# Shaping a minibinder against a Rap1a immunity protein

Start with one tyrosine. It sat in a target loop, apart from the helices that formed most of the binding site, and two leucines of the starting binder rested against it. The target was a Rap1a immunity protein domain-containing protein from an Alphaproteobacteria bacterium, and the binder was an 85-residue minibinder with three helices. Every structure and binding outcome here came from a prediction model, and none was measured.

Target sequence: MPARRHNKRLLILSAVLACLSVPVQAQPAPQPAAPAATASTDPSADPNYQYTAAWLADICRPAVKTWEKTKAGGTVEPHEVKDFEDCMMYLSGFRDGYDYLHKPVENQPIFCIPSEVVTGKLAQAFLSHIDLYADAGAKNIVDGIGAAFGEAYPCPKAK

Starting binder: MSFKEILKKRKKNYEKYLKENKVPKKEQKKIIKVFEEVMDETLKNMDKFFKKKKKIKKLSEDNLINLLDGMFLVNLGRKARKLRR

Folding the sequences together gives this model.
């Protein structure tokens, strides 16, 4: 009955910038039914693919492999630089912009990333989410990141 | 709806959000000034994409909004790091 009464707290989701129509009511747990088939087909051929969560995930897969290699003492090769920088700069910028918008309020944000979490860990969390849930890659990029970080880094209980 | 109108709507929603959460007015003005500066930067970035019409003609409206919102957040993040006093 009051389900469509725009519960401001959820709609607000610091989603001022994600101001996409986020479903108002809490959805049931994501269905684990299908394997993550969000791996893109030919990304250059599908204009609806660009700037989806799947699109970013395809950039971040090689970037995370590169990051993991550097943790093991390897170096970034020239051909790896673009995906690595694109992924890491996007996620770090997203996090920092989100944190900036949220810090002046005592609202319940979508996610709460501890300050010590480095961007490589964020990229791993994002990929794990996109690969686990069948529909996650089809979301717009902002909603896909928000869902992934909300799962991996839920906020502490307010009360 | 133009990119400018979309970002103005985002700003209006954020102003309402700050007010509803009783953020002090001085802090509201400071944050909104930064919001507006990042809006202007983001619209310039979108103008560059628009001048490359081939890419924009291929993108769906939802994907264009995704690009706009994502670019704004990333630009805001860069700005926030520089303002980290």
């Amino acid at each position: 009955m009051p389900a469509r009464r725009h519960n401001k707290r959820l709609l607000i989701l610091s989603a001022v910038l994600a101001c996409l129509s986020v479903p108002v009511q809490a959805q049931p747990a994501p269905q684990p039914a299908a394997p993550a088939a969000t791996a893109s087909t030919d990304p250059s051929a599908d204009p609806n693919y660009q700037y989806t969560a799947a699109w970013l995930a395809d950039i971040c897969r090689p970037a995370v492999k590169t990051w993991e290699k550097t943790k093991a003492g390897g170096t970034v090769e020239p051909h790896e630089v673009k995906d690595f920088e694109d992924c890491m700069m996007y996620l770090s910028g997203f996090r920092d912009g989100y944190d900036y918008l949220h810090k002046p309020v005592e609202n319940q944000p979508i996610f709460c990333i501890p300050s010590e979490v480095v961007t490589g860990k964020l990229a791993q969390a994002f990929l794990s989410h996109i690969d686990l849930y069948a529909d996650a890659g089809a979301k717009n990029i902002v909603d896909g990141i928000g869902a992934a970080f909300g799962e991996a880094y839920p906020c502490p209980k307010a009360k | 709806m133009s990119f400018k109108e979309i970002l103005k709507k985002r700003k209006k929603n954020y102003e309402k959000y700050l007010k509803e959460n009783k953020v002090p007015k001085k802090e509201q003005k400071k944050i909104i000034k930064v919001f507006e500066e990042v809006m202007d930067e983001t619209l310039k970035n979108m103008d560059k994409f628009f001048k490359k019409k081939k890419k924009i003609k291929k993108l769906s409206e939802d994907n264009l909004i995704n690009l706009l919102d994502g670019m704004f957040l990333v630009n805001l993040g860069r700005k926030a790091r520089k303002l980290r006093r």

That tyrosine was target Y51. The binder's third helix ran from beside it across target Y90, F94, D96 and Y100, while the first two helices reached target L101, P104 and V105. All mutations were in the binder, and each mutant was built on the running best and compared with it.

## 1. F72L + R81I

We begin in helix 3, where F72 had no steady target contact and R81 formed a salt bridge with target D96. The mutant came out far behind in the prediction, with no reliable placement on the target. Isoleucine cannot pair with a carboxylate, a plausible cost, though F72L may also have mattered.

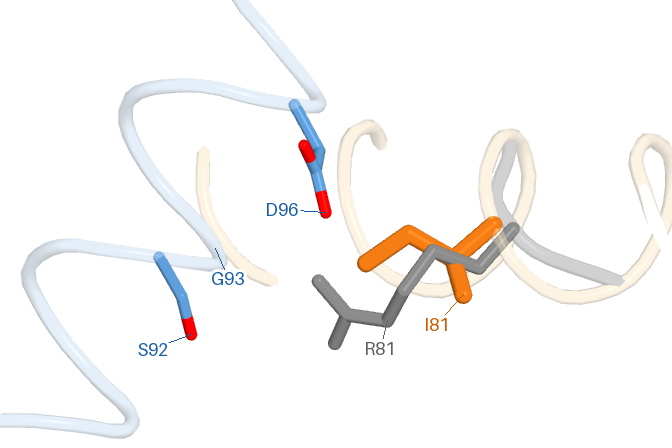
R81I near target S92, G93 and D96, with the old side chain gray, the new one orange and target residues blue. These views use one predicted model apiece and draw its polar contacts as dashes; a bond that most other predictions lack is treated as absent in the text.

## 2. A80G + R81Q

A80 lay against target Y100, next to R81 and its salt bridge. Again the prediction put the mutant far behind, and could not dock it convincingly. Glutamine is polar but uncharged, while glycine gives up a methyl group and tends to loosen helices. Either could have hurt.

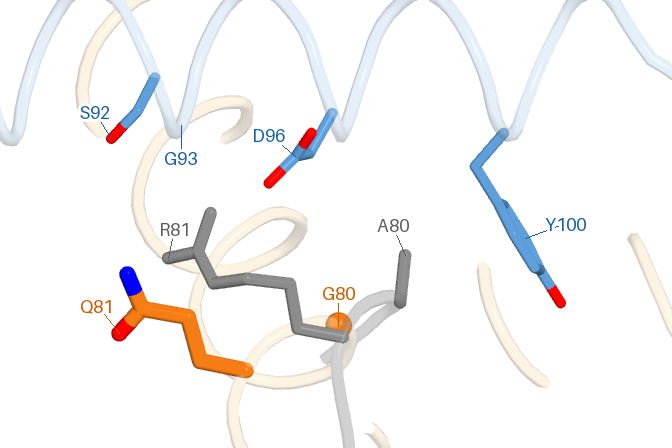
R81Q and A80G with target S92, G93, D96 and Y100.

## 3. Y14L + N66Y + L73S

Y14, in helix 1, touched target L101 and hydrogen-bonded to its backbone. In helix 3, N66 met target N140 and L73 met target F94. This combination fell far behind in the prediction, without a trustworthy pose. It removed a hydroxyl, added a bulky ring and shrank a greasy side chain, leaving three suspects.

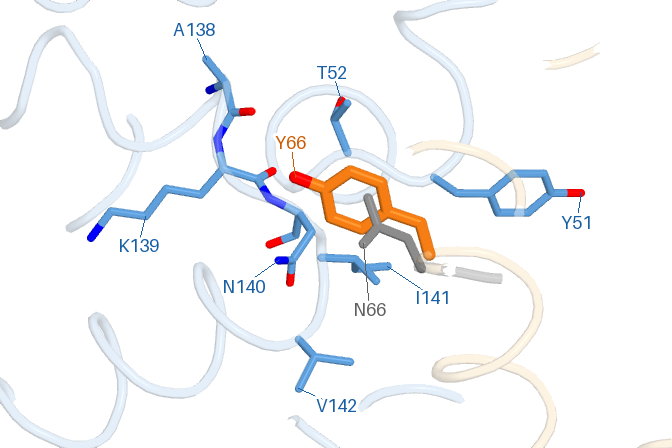
N66Y with target Y51, N140, I141 and V142.

## 4. K55N + N66L

K55, in the loop before helix 3, had no lasting target contact, while N66 leaned on target N140. The predicted result was far behind, with no dependable pose. Perhaps position 66 needed its small polar amide, which neither leucine nor tyrosine supplies.

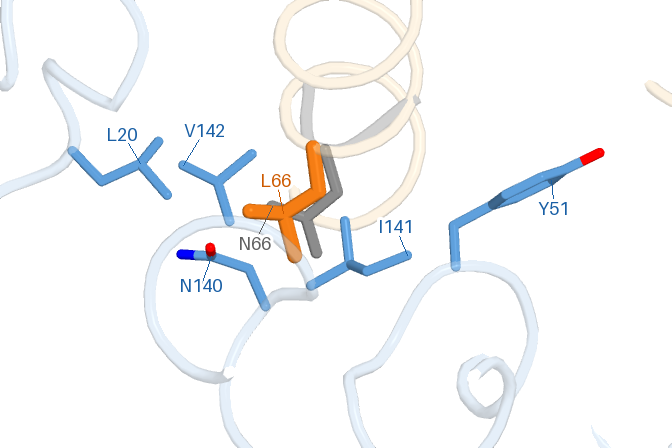
N66L near target Y51, N140, I141 and V142.

## 5. R10K + K58E + L73K

R10, in helix 1, touched target V16 and L17, loop residue K58 grazed target P47, and L73 sat on target F94. The mutant finished far behind in the prediction, its position uncertain. A lysine charge against a phenylalanine patch could be costly, although the other mutations were not cleared.

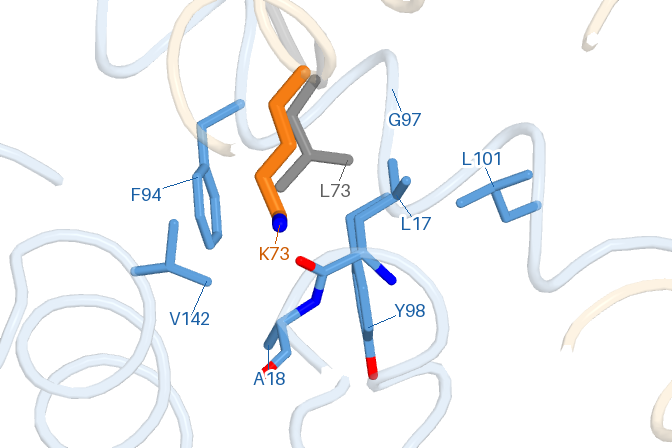
L73K among target F94, G97, Y98 and L101.

## 6. K55N + G70L

K55 had no steady partner, and G70, in helix 3, only brushed target Y90 and V142. This pair came out far ahead in the prediction and became the running best, so both mutations were kept.

L70 now nestled against target Y90 and I141. Binder N63, N66 and L73 also gained contacts with target Q50, Y51 and V142, respectively. Since N55 still had no steady partner, the likelier explanation was leucine filling a hydrophobic gap and steadying the helix, though it was never tested alone. Keeping K55N here also made N66L the stronger suspect in mutant 4.

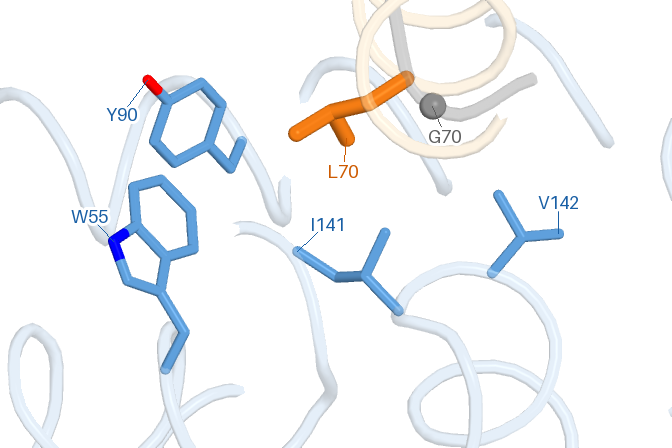
G70L with target W55, Y90, I141 and V142.

## 7. K58Y + L83V

K58 skimmed target P47, and L83, late in helix 3, rested on target Y100. The prediction left this mutant far behind. Neither new residue held a contact, and the binder shifted, with N66 leaving target Y51 and R84 nearing target K103, another positive charge. Valine's shorter reach and that repulsion may both have contributed.

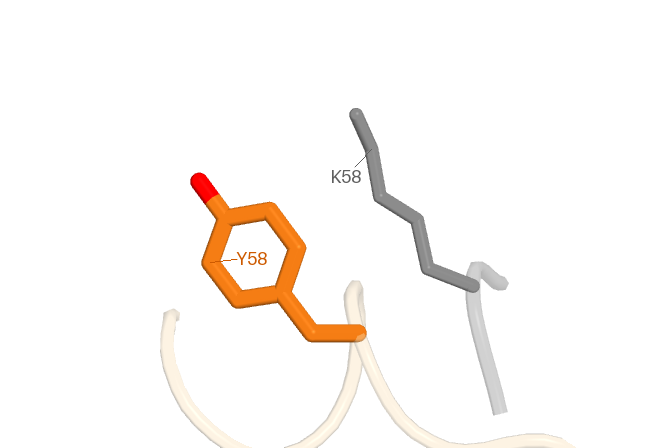
K58Y, with no target residue close enough to be drawn.

## 8. N13D + Y17L + L59V

In helix 1, N13 had no steady contact, while Y17 touched target C19, H102 and V105 and hydrogen-bonded to H102. Loop residue L59 lay against target Q50. The mutant came out ahead in the prediction, and all three mutations passed into the new running best.

Binder D13 stayed free, binder L17 kept only target V105, and V59 settled on target P47 and Y51. As the pose moved, binder F49 reached target Y51, K53 hydrogen-bonded to target Q50 and K58 met target P47, while N63 lost contacts with target N48 and Q50. A closer fit around the target loop may have outweighed the losses, but no single mutation could take the credit.

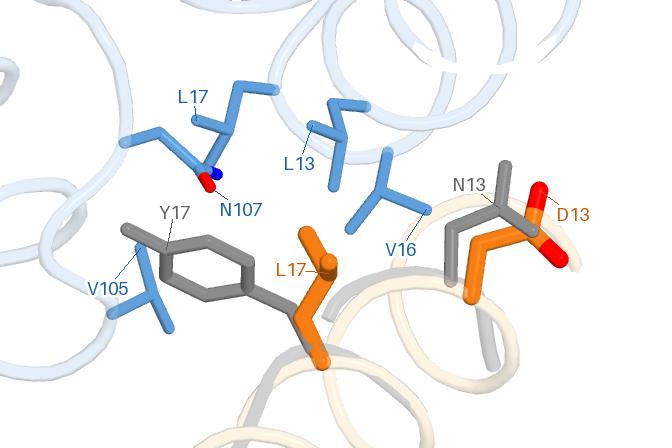
Y17L and N13D near target L13, V16, L17 and V105.

## 9. V34L + S60P + D62E

V34, in helix 2, touched target Y100. Loop residue S60 made a backbone hydrogen bond to target N48, and D62, early in helix 3, had no steady partner. The mutant came out about level in the prediction, so the running best stayed.

In a shifted pose, L34 kept target Y100 and binder I31 joined it. Proline, which lacks a backbone NH, touched target N48 without the bond, and E62 grazed target N140. Small gains and losses may have cancelled.

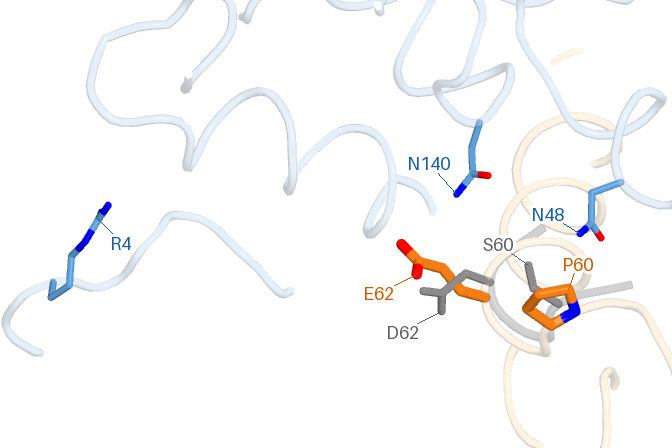
D62E and S60P with target R4, N48 and N140.

## 10. R10A + S60P + D62E

By now R10, like D62, had no steady contact, while S60 still bonded to target N48. The prediction was again roughly a tie, and nothing was kept. A10 brushed target L13, P60 and E62 behaved as before, and the pose shifted, taking binder F49 off target Y51 and K58 off target P47. Those two contacts looked dispensable here.

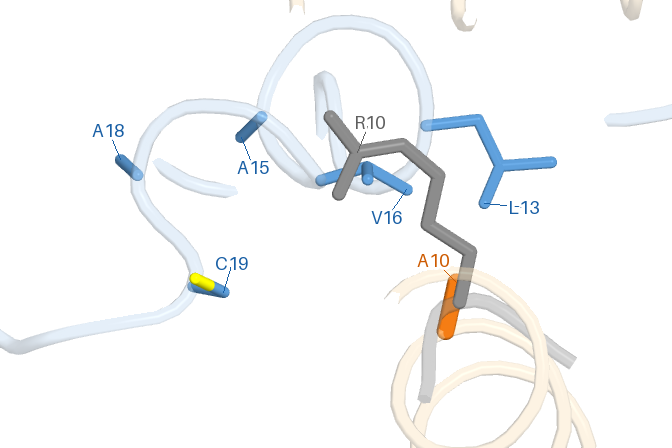
R10A near target L13, A15, V16 and A18.

## 11. I31L + F50L + S60E

In helix 2, I31 touched target P104 and F50 had no lasting contact. S60 had its backbone bond to target N48. The mutant came out neither ahead nor behind in the prediction and was set aside.

L31 spanned target Y100 and P104, L50 stayed free, and E60 kept the bond. The shifted binder also gained contacts with target Y51, P104 and E106. The contacts did not explain why these additions brought no advantage.

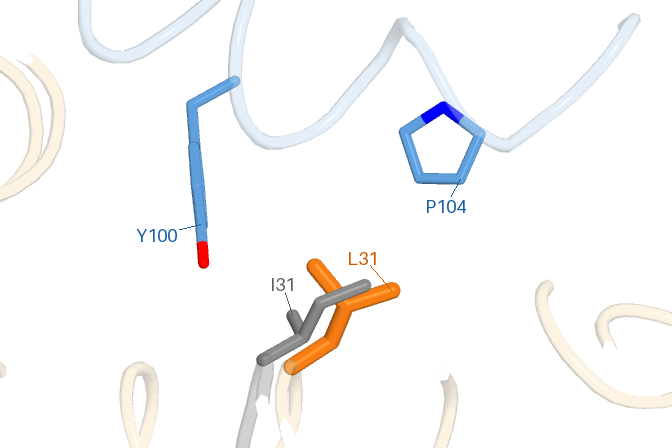
I31L with target Y100 and P104.

## 12. F49I + K53D

F49, in helix 2, lay on target Y51, and loop residue K53 hydrogen-bonded to target Q50. The prediction was essentially even, leaving the running best in place. The pose moved and I49 only skimmed target Y51, but binder I56 reached that ring, and D53 bonded to both target Q50 and Y51. These neutral partners apparently accepted either charge.

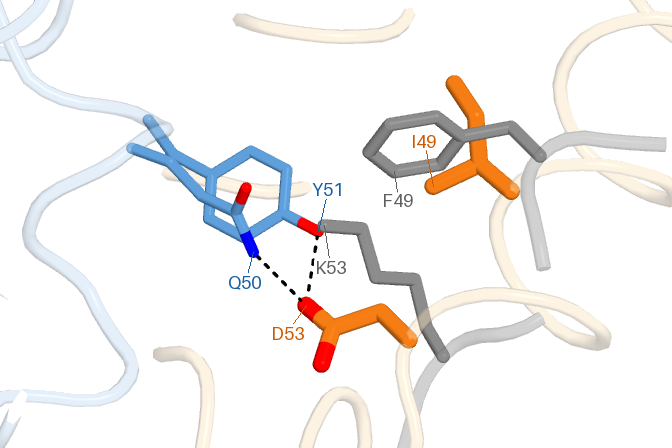
K53D and F49I with target Q50 and Y51.

## 13. N66H + F72Y + R81I

Back in helix 3, N66 now touched target N140 and V142 and hydrogen-bonded to the backbone of target I141 and V142. F72 grazed target L101, and R81 paired with target D96. The mutant landed far behind in the prediction, with no credible pose. Histidine may not reproduce the amide's bonding geometry, and the salt bridge was again impossible. The tyrosine's share was unknown.

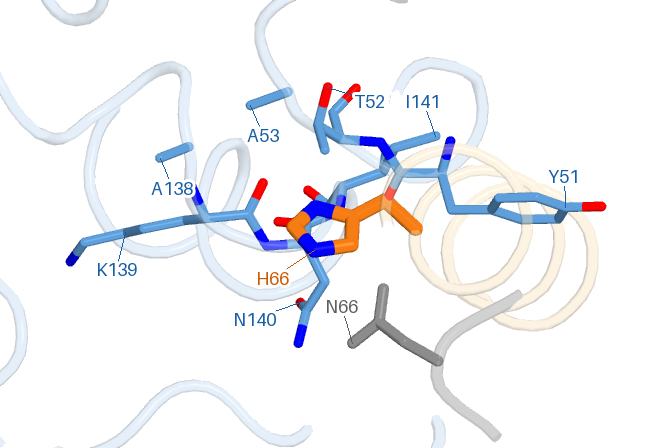
N66H near target Y51, N140 and I141.

## 14. V74N + R78D + R81N

Along helix 3, V74 sat on target M89, Y90 and G93, R78 brushed target M89, and R81 bridged to target D96. Far behind was the predicted outcome, and docking was unreliable. Asparagine at 74 probably suited that nonpolar surface poorly, and trading two arginines for an acid and an amide may have disfavored the approach to target D96.

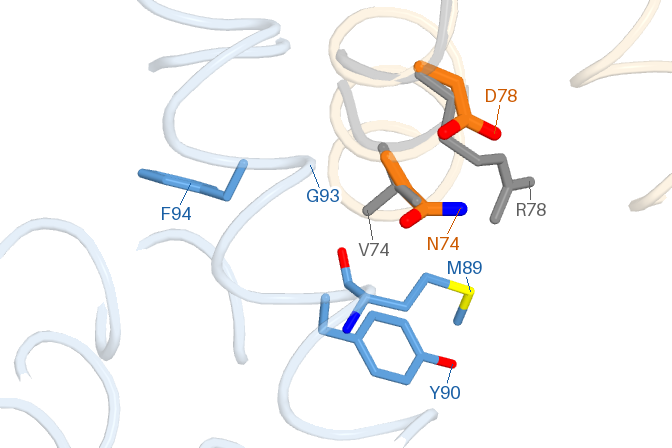
V74N and R78D with target M89, Y90, G93 and F94.

## 15. V59Y + L76F

Loop residue V59 touched target P47 and Y51, while L76, in helix 3, covered target G97, Y100 and L101. The two aromatics left the mutant far behind in the prediction.

Y59 traded target P47 for Q50, and F76 lost target G97. The binder shifted, losing V34's contact with target Y100 and the hydrogen bonds to target Q50 and N48. Either ring may have been too large for its place.

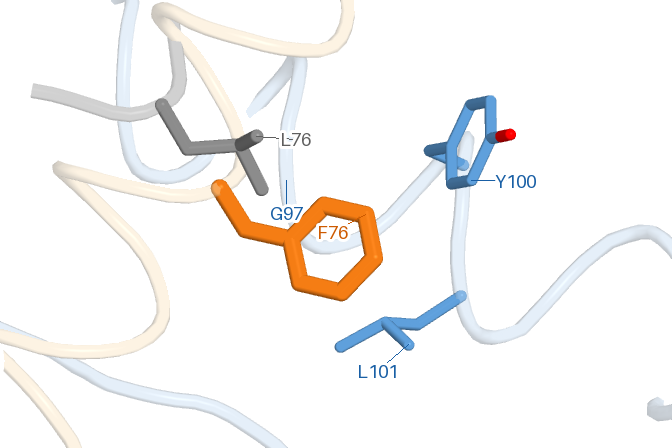
L76F with target G97, Y100 and L101.

## 16. V34A + N55A + L73K

V34 touched target Y100, N55 had no steady contact, and L73 lay on target F94 and G97. This mutant trailed far behind in the prediction, with no convincing placement. As in mutant 5, a charge on a hydrophobic patch was a likely cost, though alanine at 34 also offered less packing surface.

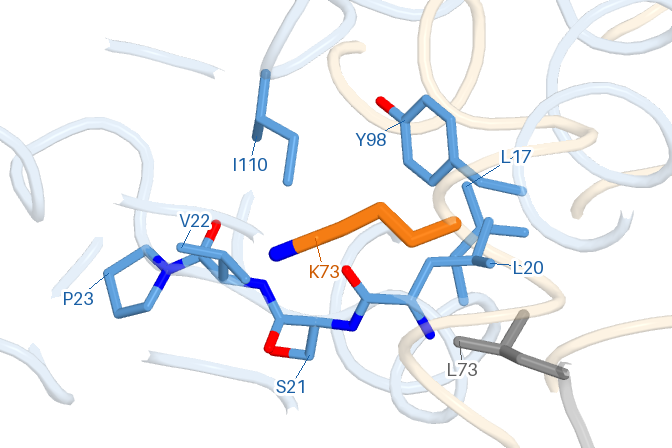
L73K near target L17, L20 and Y98.

## What the target wanted

The overall best was mutant 8, carrying N13D + Y17L + K55N + L59V + G70L. It came out far ahead of the start in the prediction, with a confidently modelled interface.

Final binder: MSFKEILKKRKKDYEKLLKENKVPKKEQKKIIKVFEEVMDETLKNMDKFFKKKKNIKKVSEDNLINLLDLMFLVNLGRKARKLRR

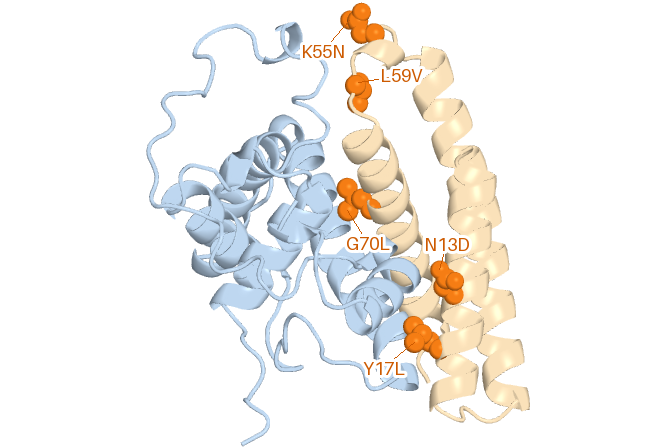
The final complex, target pale blue and binder pale orange, with side chains that differ from the start as orange spheres.

Because mutations came in groups, the lessons are inferences. The predictions favored aliphatic side chains along binder helix 3: L70 on target Y90, I141 and V142, L73 on target F94, V74 on target M89 and Y90, and L76 between target G97, Y100 and L101. Two polar anchors flanked this stripe, binder N66 on the backbone of target I141 and V142, and binder R81 on target D96. Every mutant that replaced either fell far behind.

Around that core, the favored design placed compact hydrophobic residues, binder V59 and L67, on target Y51, while binder Y14, L17, I31 and V34 covered target L101, V105, P104 and Y100. Binder positions 10, 49, 50, 53, 60 and 62 tolerated the changes tried. The predictions argued against polar or charged residues at binder 73 and 74, large rings at 59 and 76, and giving up either the asparagine at 66 or the arginine at 81.